# A minibinder against a multi-ubiquitin domain-containing protein

The target, a multi-ubiquitin domain-containing protein from Eubacteriales: MPGKENTNREHEEFKGTGSHNDNHGKNMVTIYVNDEAVAIHRGRQTVAEIKALGNVPATDILYQMPNYEVPLNDNDAVTIKGGERFKSCAPSGCSS

The starting binder, with 64 residues and three helices: EEEEEYSEEDFLYYYRYLKKNYSKEEFREVLNEMKRMLKAGKMSAKQKRNYRFLKRIFRYFLSQ

Backbone model:
């Protein structure tokens, strides 16, 4: 027997490939504006940027769930991690 | 009825915010992700209109 040791499993699965599966390994995440998915990069975004990417009219007011009662100002910053939910209303009240 | 008659003021307003915080590459990445969602059948009619609006902003961004 020419000494065929079993040392053929040294390089394979330890390449840290599963540690980032939970976030897809990039800066792009998904948020929801008026229940529609919106792609955005993670990190600090102004409310105006969120509205732009969600195609919300500039005059409409954005709210972040679950606090439907707290209007956001366009210059406010929101730290986006993915999965945040926003809704908008016309300034004359909620949409109906 | 949907295309953007509202949007000339909104367009420039939002363009200014996006220009300040997004590079052309970052904006392209957003549009590419939306295109993937479209191809995967994951876009509503509203999301498709939003995609078209953002593509108009992007074209203006590239022209600058």

The site centred on a target helix bearing Ala48, Glu49, Ala52 and Leu53. Binder helix 1 lay against it and reached the target's loops at Ala58, Asp74 and Asn75. Helix 2 covered the target's strand residues Met28 and Ala39, while helix 3 met its Glu36, Leu53 and Asn55.

All structures and outcomes came from computational prediction, not measurement. Each mutant was made from, and compared with, the best design so far, called the reference.

## Around target Asn55 and Glu49

N50F replaced a helix 3 asparagine that hydrogen-bonded to the backbone of target Leu53 and Asn55. Following this replacement, predicted binding was greatly reduced. No reliable complex emerged, plausibly because phenylalanine was bulkier and could not supply those bonds.

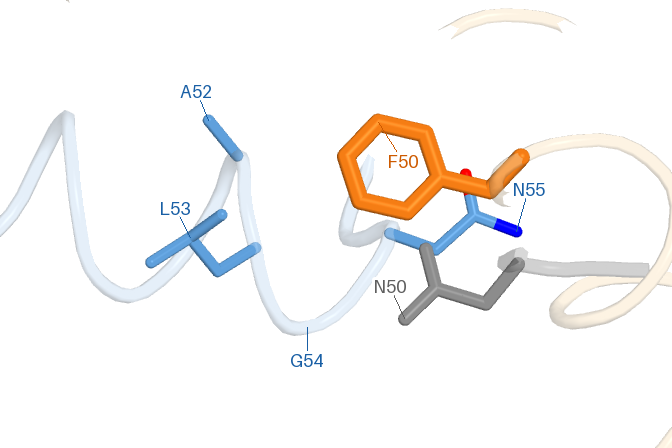
N50F beside target Ala52, Leu53, Gly54 and Asn55, with the old side chain gray, the new one orange and the target's residues blue. The close-ups each come from a single predicted structure, whose polar contacts are dashed; the discussion ignores those that don't recur across predictions.

Y6M+K46R changed Tyr6, which grazed target Asn55, and Lys46, which grazed target Asn34 and Glu36. If both were made, the binder was predicted to bind better, and this mutant became the reference. Met6 settled against target Asn55, Val56 and Pro57, while Arg46 formed a salt bridge with target Glu36. Either the flexible methionine or the longer reach of arginine could have helped.

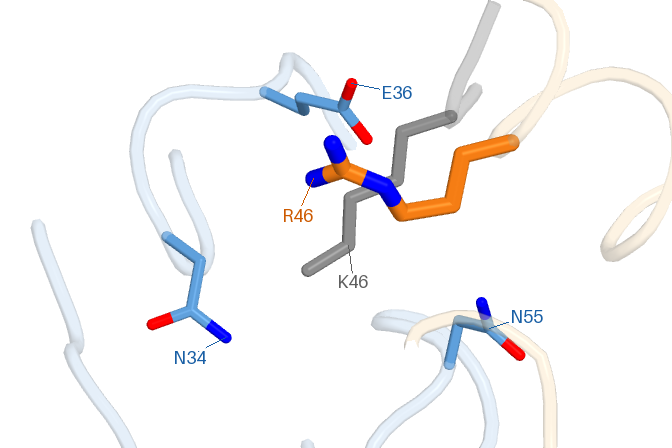
K46R beside target Asn34, Glu36 and Asn55.

Y22K replaced a loop tyrosine that lay against target His41 and Glu49 and hydrogen-bonded to target Gln45. Adding it was expected to make little difference to binding, and it was not kept. Lys22 retained the hydrogen bond and paired with target Glu49, but binder Asn21 lost its bond to that glutamate, suggesting an even trade.

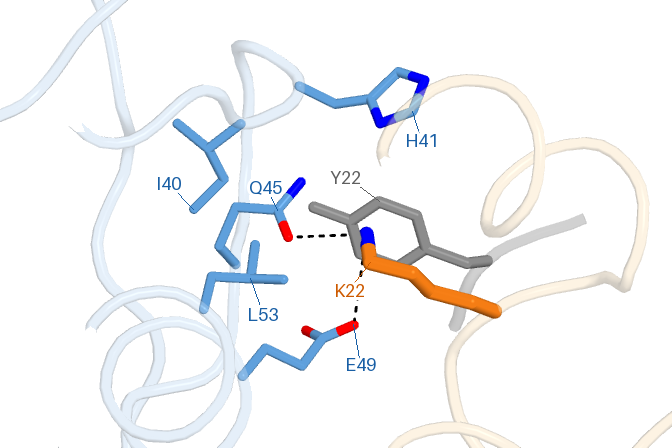
Y22K beside target His41, Gln45 and Glu49.

M6Y+Q47A altered Met6, which rested on target Asn55 through Pro57, and Gln47, which touched target Glu36 and bonded to the backbone of target Ala37. Given this pair, computed binding dropped sharply. The binder's placement became uncertain. Alanine could not make glutamine's side-chain hydrogen bond, a possible cause, although neither replacement was tested alone.

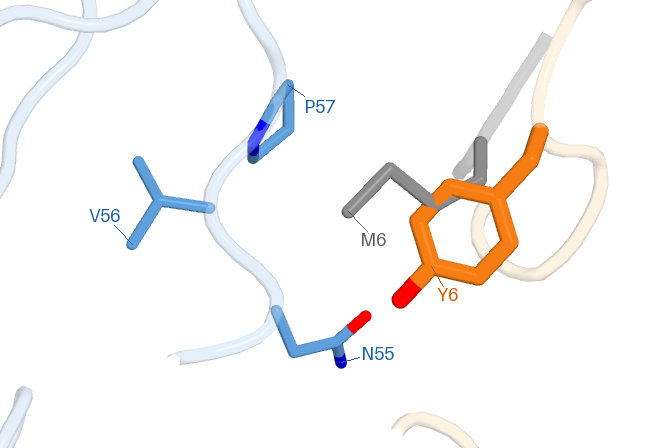
M6Y laid onto the earlier pose, beside target Asn55, Val56 and Pro57.

## The nonpolar patch and its rim

L18F+V30I enlarged Leu18, which touched target Glu49, and Val30, which touched target Met28. In this mutant, predicted recognition of the target improved, and it became the reference. Phe18 additionally reached target Ala52 and Leu53, and Ile30 reached target Ile40 and His41. Together, the larger nonpolar side chains probably filled the interface more completely.

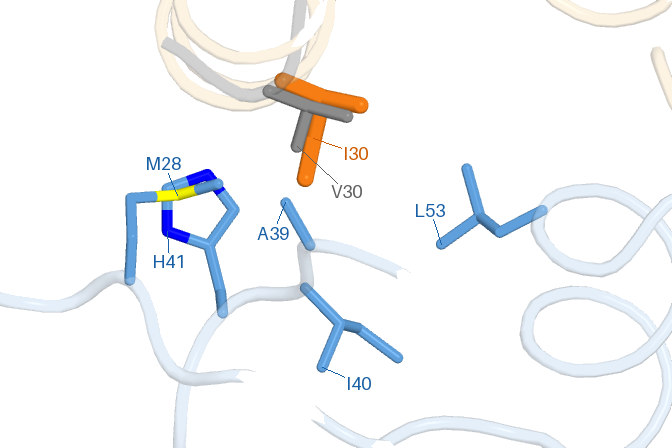
V30I beside target Met28, Ile40 and His41.

M6F+I30V+R46K changed Met6 on target Asn55 and Val56, Ile30 on the target's strands, and Arg46 opposite target Glu36. Following these replacements, modelled binding was much reduced. No dependable arrangement was found. Poorer packing or weaker charge pairing might have contributed, but the effects could not be separated.

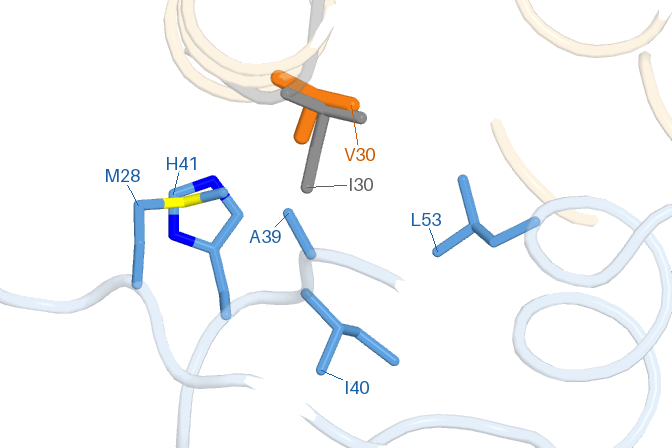
I30V laid onto the earlier pose, beside target Met28, Ile40 and His41.

E4S+K19R+Y22K altered two residues without stable target contacts, along with Tyr22, which touched target Gln45 and Glu49. If all three were made, the binder was expected to bind better, and they entered the reference. Lys22 again bonded to target Gln45 and paired with target Glu49, while Ser4 and Arg19 found no lasting partners. Since Y22K alone had been neutral in an earlier background, the source of the gain was unclear.

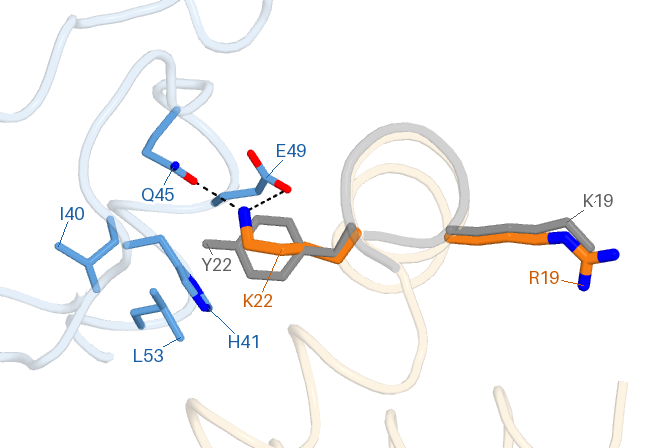
Y22K and K19R, shown with target His41, Gln45 and Glu49.

E29K reversed the charge of a helix 2 glutamate that hydrogen-bonded to target His41. Adding it was predicted to make binding far weaker. Lys29 held no persistent contact, and binder Tyr14 and Tyr17 lost hydrogen bonds to target Ala58 and Asn75, respectively. The glutamate may have helped to position the whole binder.

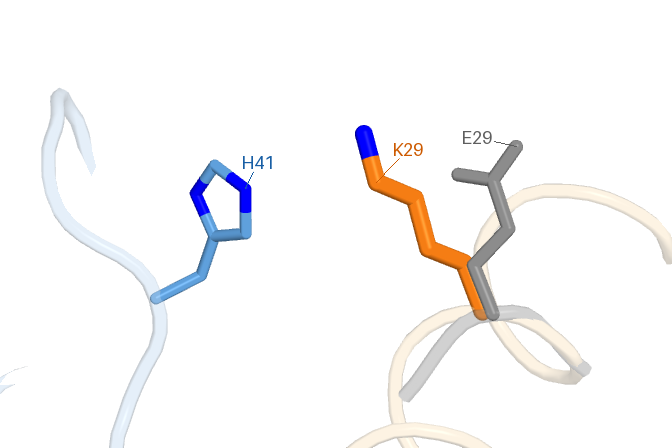
E29K near target His41, with the old binder laid onto the new pose.

M6Q+E33N+N50S replaced Met6 on target Asn55 and Val56, Glu33 on target Ala39, and Asn50, now bonded to the backbone of target Ala52 and Leu53. Given these replacements, predicted binding fell steeply. The complex could not be modelled with confidence. Serine may have been too short to reach the backbone, though the other changes could also have been responsible.

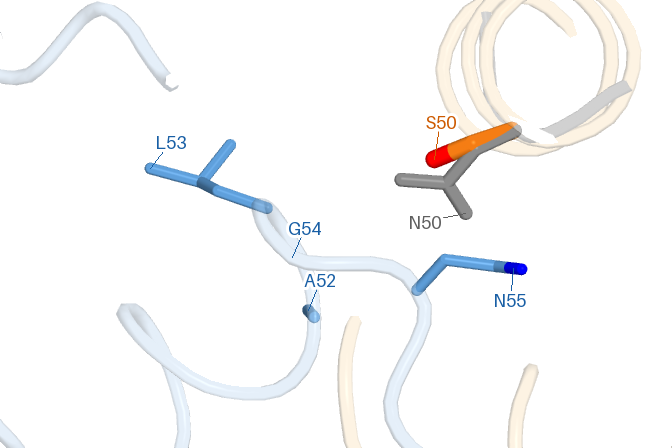
N50S laid onto the earlier pose, beside target Ala52, Leu53 and Asn55.

## Helix 1 and its neighbours

Y13K+Y17K replaced Tyr13, which covered target Ala58 and bonded to target Asp74, and Tyr17, which covered target Ala48 and bonded to target Asn75. In this mutant, computed recognition was far poorer than in the reference. Lys17 kept those two contacts, but Lys13 only brushed target Ala58. Neither formed a salt bridge with target Asp74, suggesting that this surface suited aromatic rings better than positive charges.

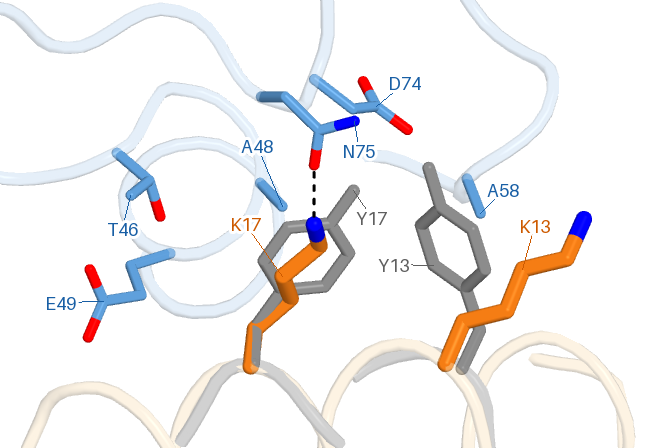
Y13K and Y17K beside target Ala48, Ala58, Asp74 and Asn75.

E3P+E5S changed two glutamates in the binder's N-terminal tail, neither in regular contact with the target. Following these replacements, predicted binding was essentially unaltered, and the reference stood. The new residues also stayed free of the target, which probably explained the tolerance.

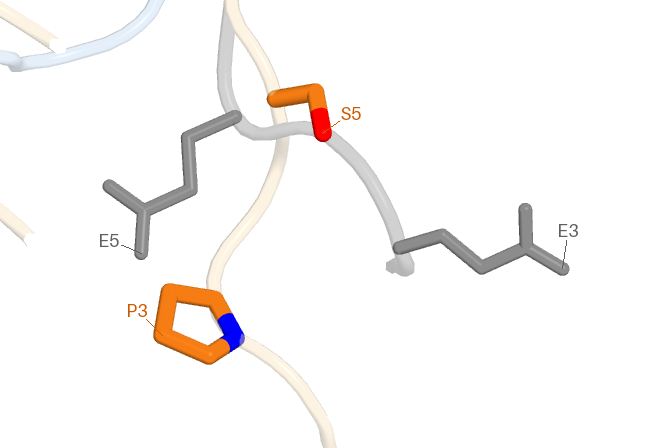
E3P and E5S, with the old binder laid onto the new pose.

F18Y+R46K altered Phe18, seated on target Glu49, Ala52 and Leu53, and Arg46, paired with target Glu36. If both were made, the binder was predicted to bind far worse. Tyr18 retained only target Ala52, and Lys46 scarcely reached the glutamate. A hydroxyl may have been unwelcome on the nonpolar patch, but its cost could not be separated from that of the lost salt bridge.

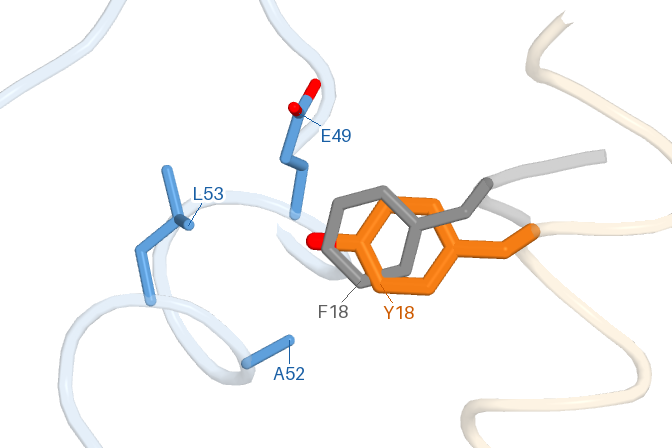
F18Y beside target Glu49, Ala52 and Leu53.

Y14Q replaced a tyrosine that nestled among target Ala48, Lys51, Ala52 and Ala58 and bonded to the backbone of target Val56 and Ala58. Adding it was expected to make binding much weaker. Gln14 touched only target Ala52, and binder Met6 lost its packing too. Glutamine apparently could not match a broad ring tipped with a hydrogen-bonding group.

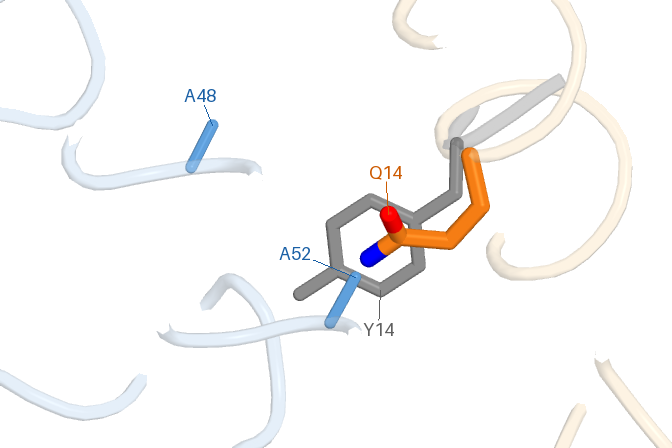
Y14Q beside target Ala48 and Ala52, with the old binder laid onto the new pose.

N21R+E29I changed Asn21, which rested on target Glu49, and Glu29, the partner of target His41. Given this pair, modelled binding dropped greatly. Arg21 touched target Thr46 instead, and Ile29 merely skimmed target Met28. As with E29K, losing the histidine bond was a plausible cause, although Arg21 might have contributed.

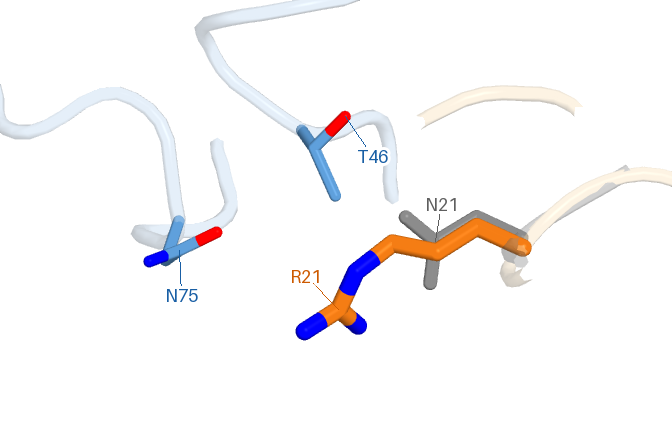
N21R beside target Thr46 and Asn75, with the old binder laid onto the new pose.

## Helix 3 and target Leu53

R46V replaced the arginine that paired with target Glu36 and leaned on target Asn55. In this mutant, predicted recognition was poorer than in the reference. Val46 still touched the asparagine, but the salt bridge was gone, as was binder Gln47's packing against target Glu36. A short, neutral side chain seemed less suited to this acidic edge.

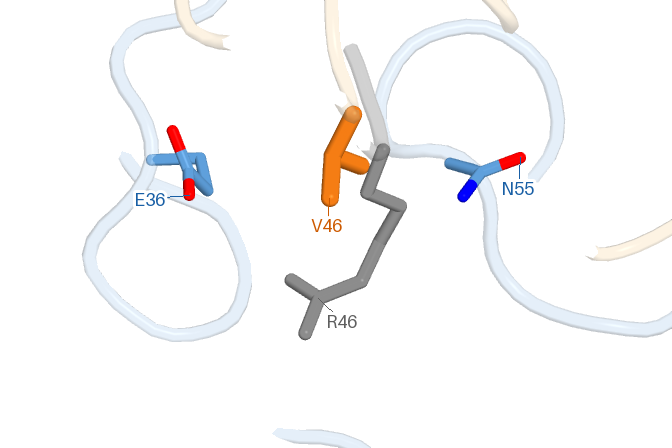
R46V beside target Glu36 and Asn55.

F18E+L54Y changed Phe18, on target Glu49, Ala52 and Leu53, and Leu54, also on target Leu53. Following these replacements, computed binding was severely reduced. No trustworthy pose remained. Glu18 would have put a negative charge near target Glu49 and a nonpolar surface, while Tyr54 might have crowded the interface.

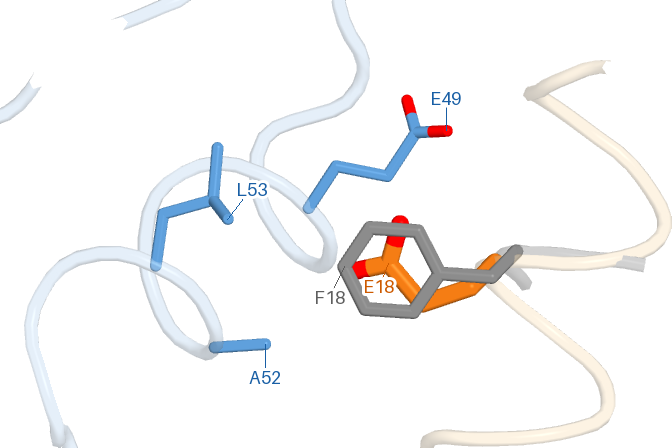
F18E laid onto the earlier pose, beside target Glu49, Ala52 and Leu53.

## The binder's outer loops

E1S replaced the first residue, which had no stable partner on the target. If it was made, the binder was predicted to bind better, and the mutant became the reference. Ser1 had no partner either, so the contacts did not explain the gain.

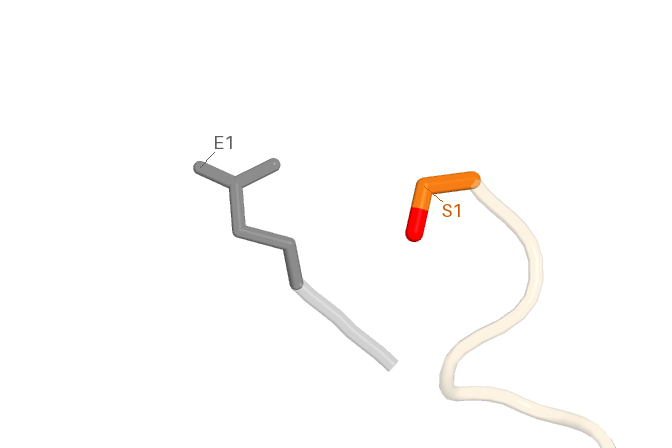
E1S, with the old binder laid onto the new pose.

K42L replaced a loop lysine that lacked any lasting target contact. Adding it was expected to leave binding about the same, and it was not kept. Leu42 likewise stayed unengaged, suggesting that this position contributed little to the interface.

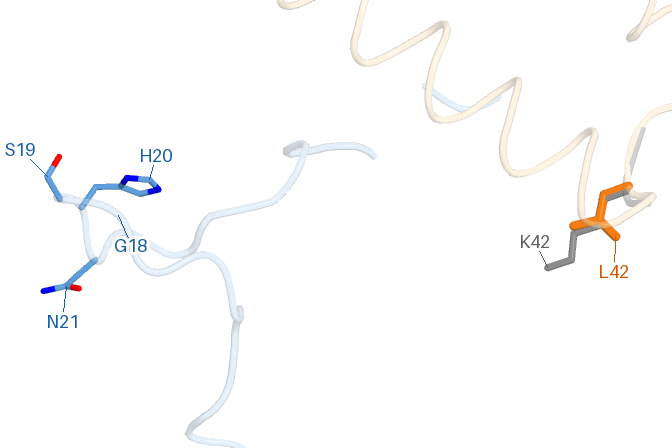
K42L, shown with target Gly18, Ser19, His20 and Asn21.

## What the target wanted from a binder

The best design carried E1S+E4S+Y6M+L18F+K19R+Y22K+V30I+K46R. Its interface was modelled with confidence, and it was predicted to bind far better than the starting binder.

Its sequence: SEESEMSEEDFLYYYRYFRKNKSKEEFREILNEMKRMLKAGKMSARQKRNYRFLKRIFRYFLSQ

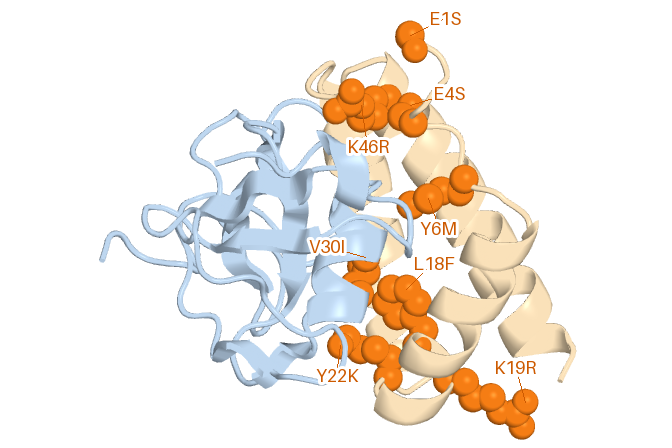
The final complex, with the target pale blue, the binder pale orange and side chains that differ from the start as orange spheres.

The predictions favored an aromatic face on binder helix 1. Tyr14 had the clearest support, combining broad packing with hydrogen bonds to the target's backbone. Tyr13 and Tyr17 at the target's loops, Phe18 on its helix, and the nonpolar Ile30 and Met6 were supported only by combined replacements.

Around this core, the predictions favored specific polar side chains on the binder: Glu29 for target His41, Asn50 for the backbone around target Leu53, and probably Gln47 for the backbone of target Ala37. The long, positive Arg46 was preferred near target Glu36, although its salt bridge was absent from the final model. Binder position 22 accepted tyrosine or lysine, and serine was favored at position 1 for no evident structural reason.

The predictions argued against removing the ring at binder position 14, reversing the charge at 29, shortening 46 to valine, or placing a bulky aromatic at 50. With less certainty, they also disfavored a hydroxyl or acid at 18 and lysines at 13 and 17.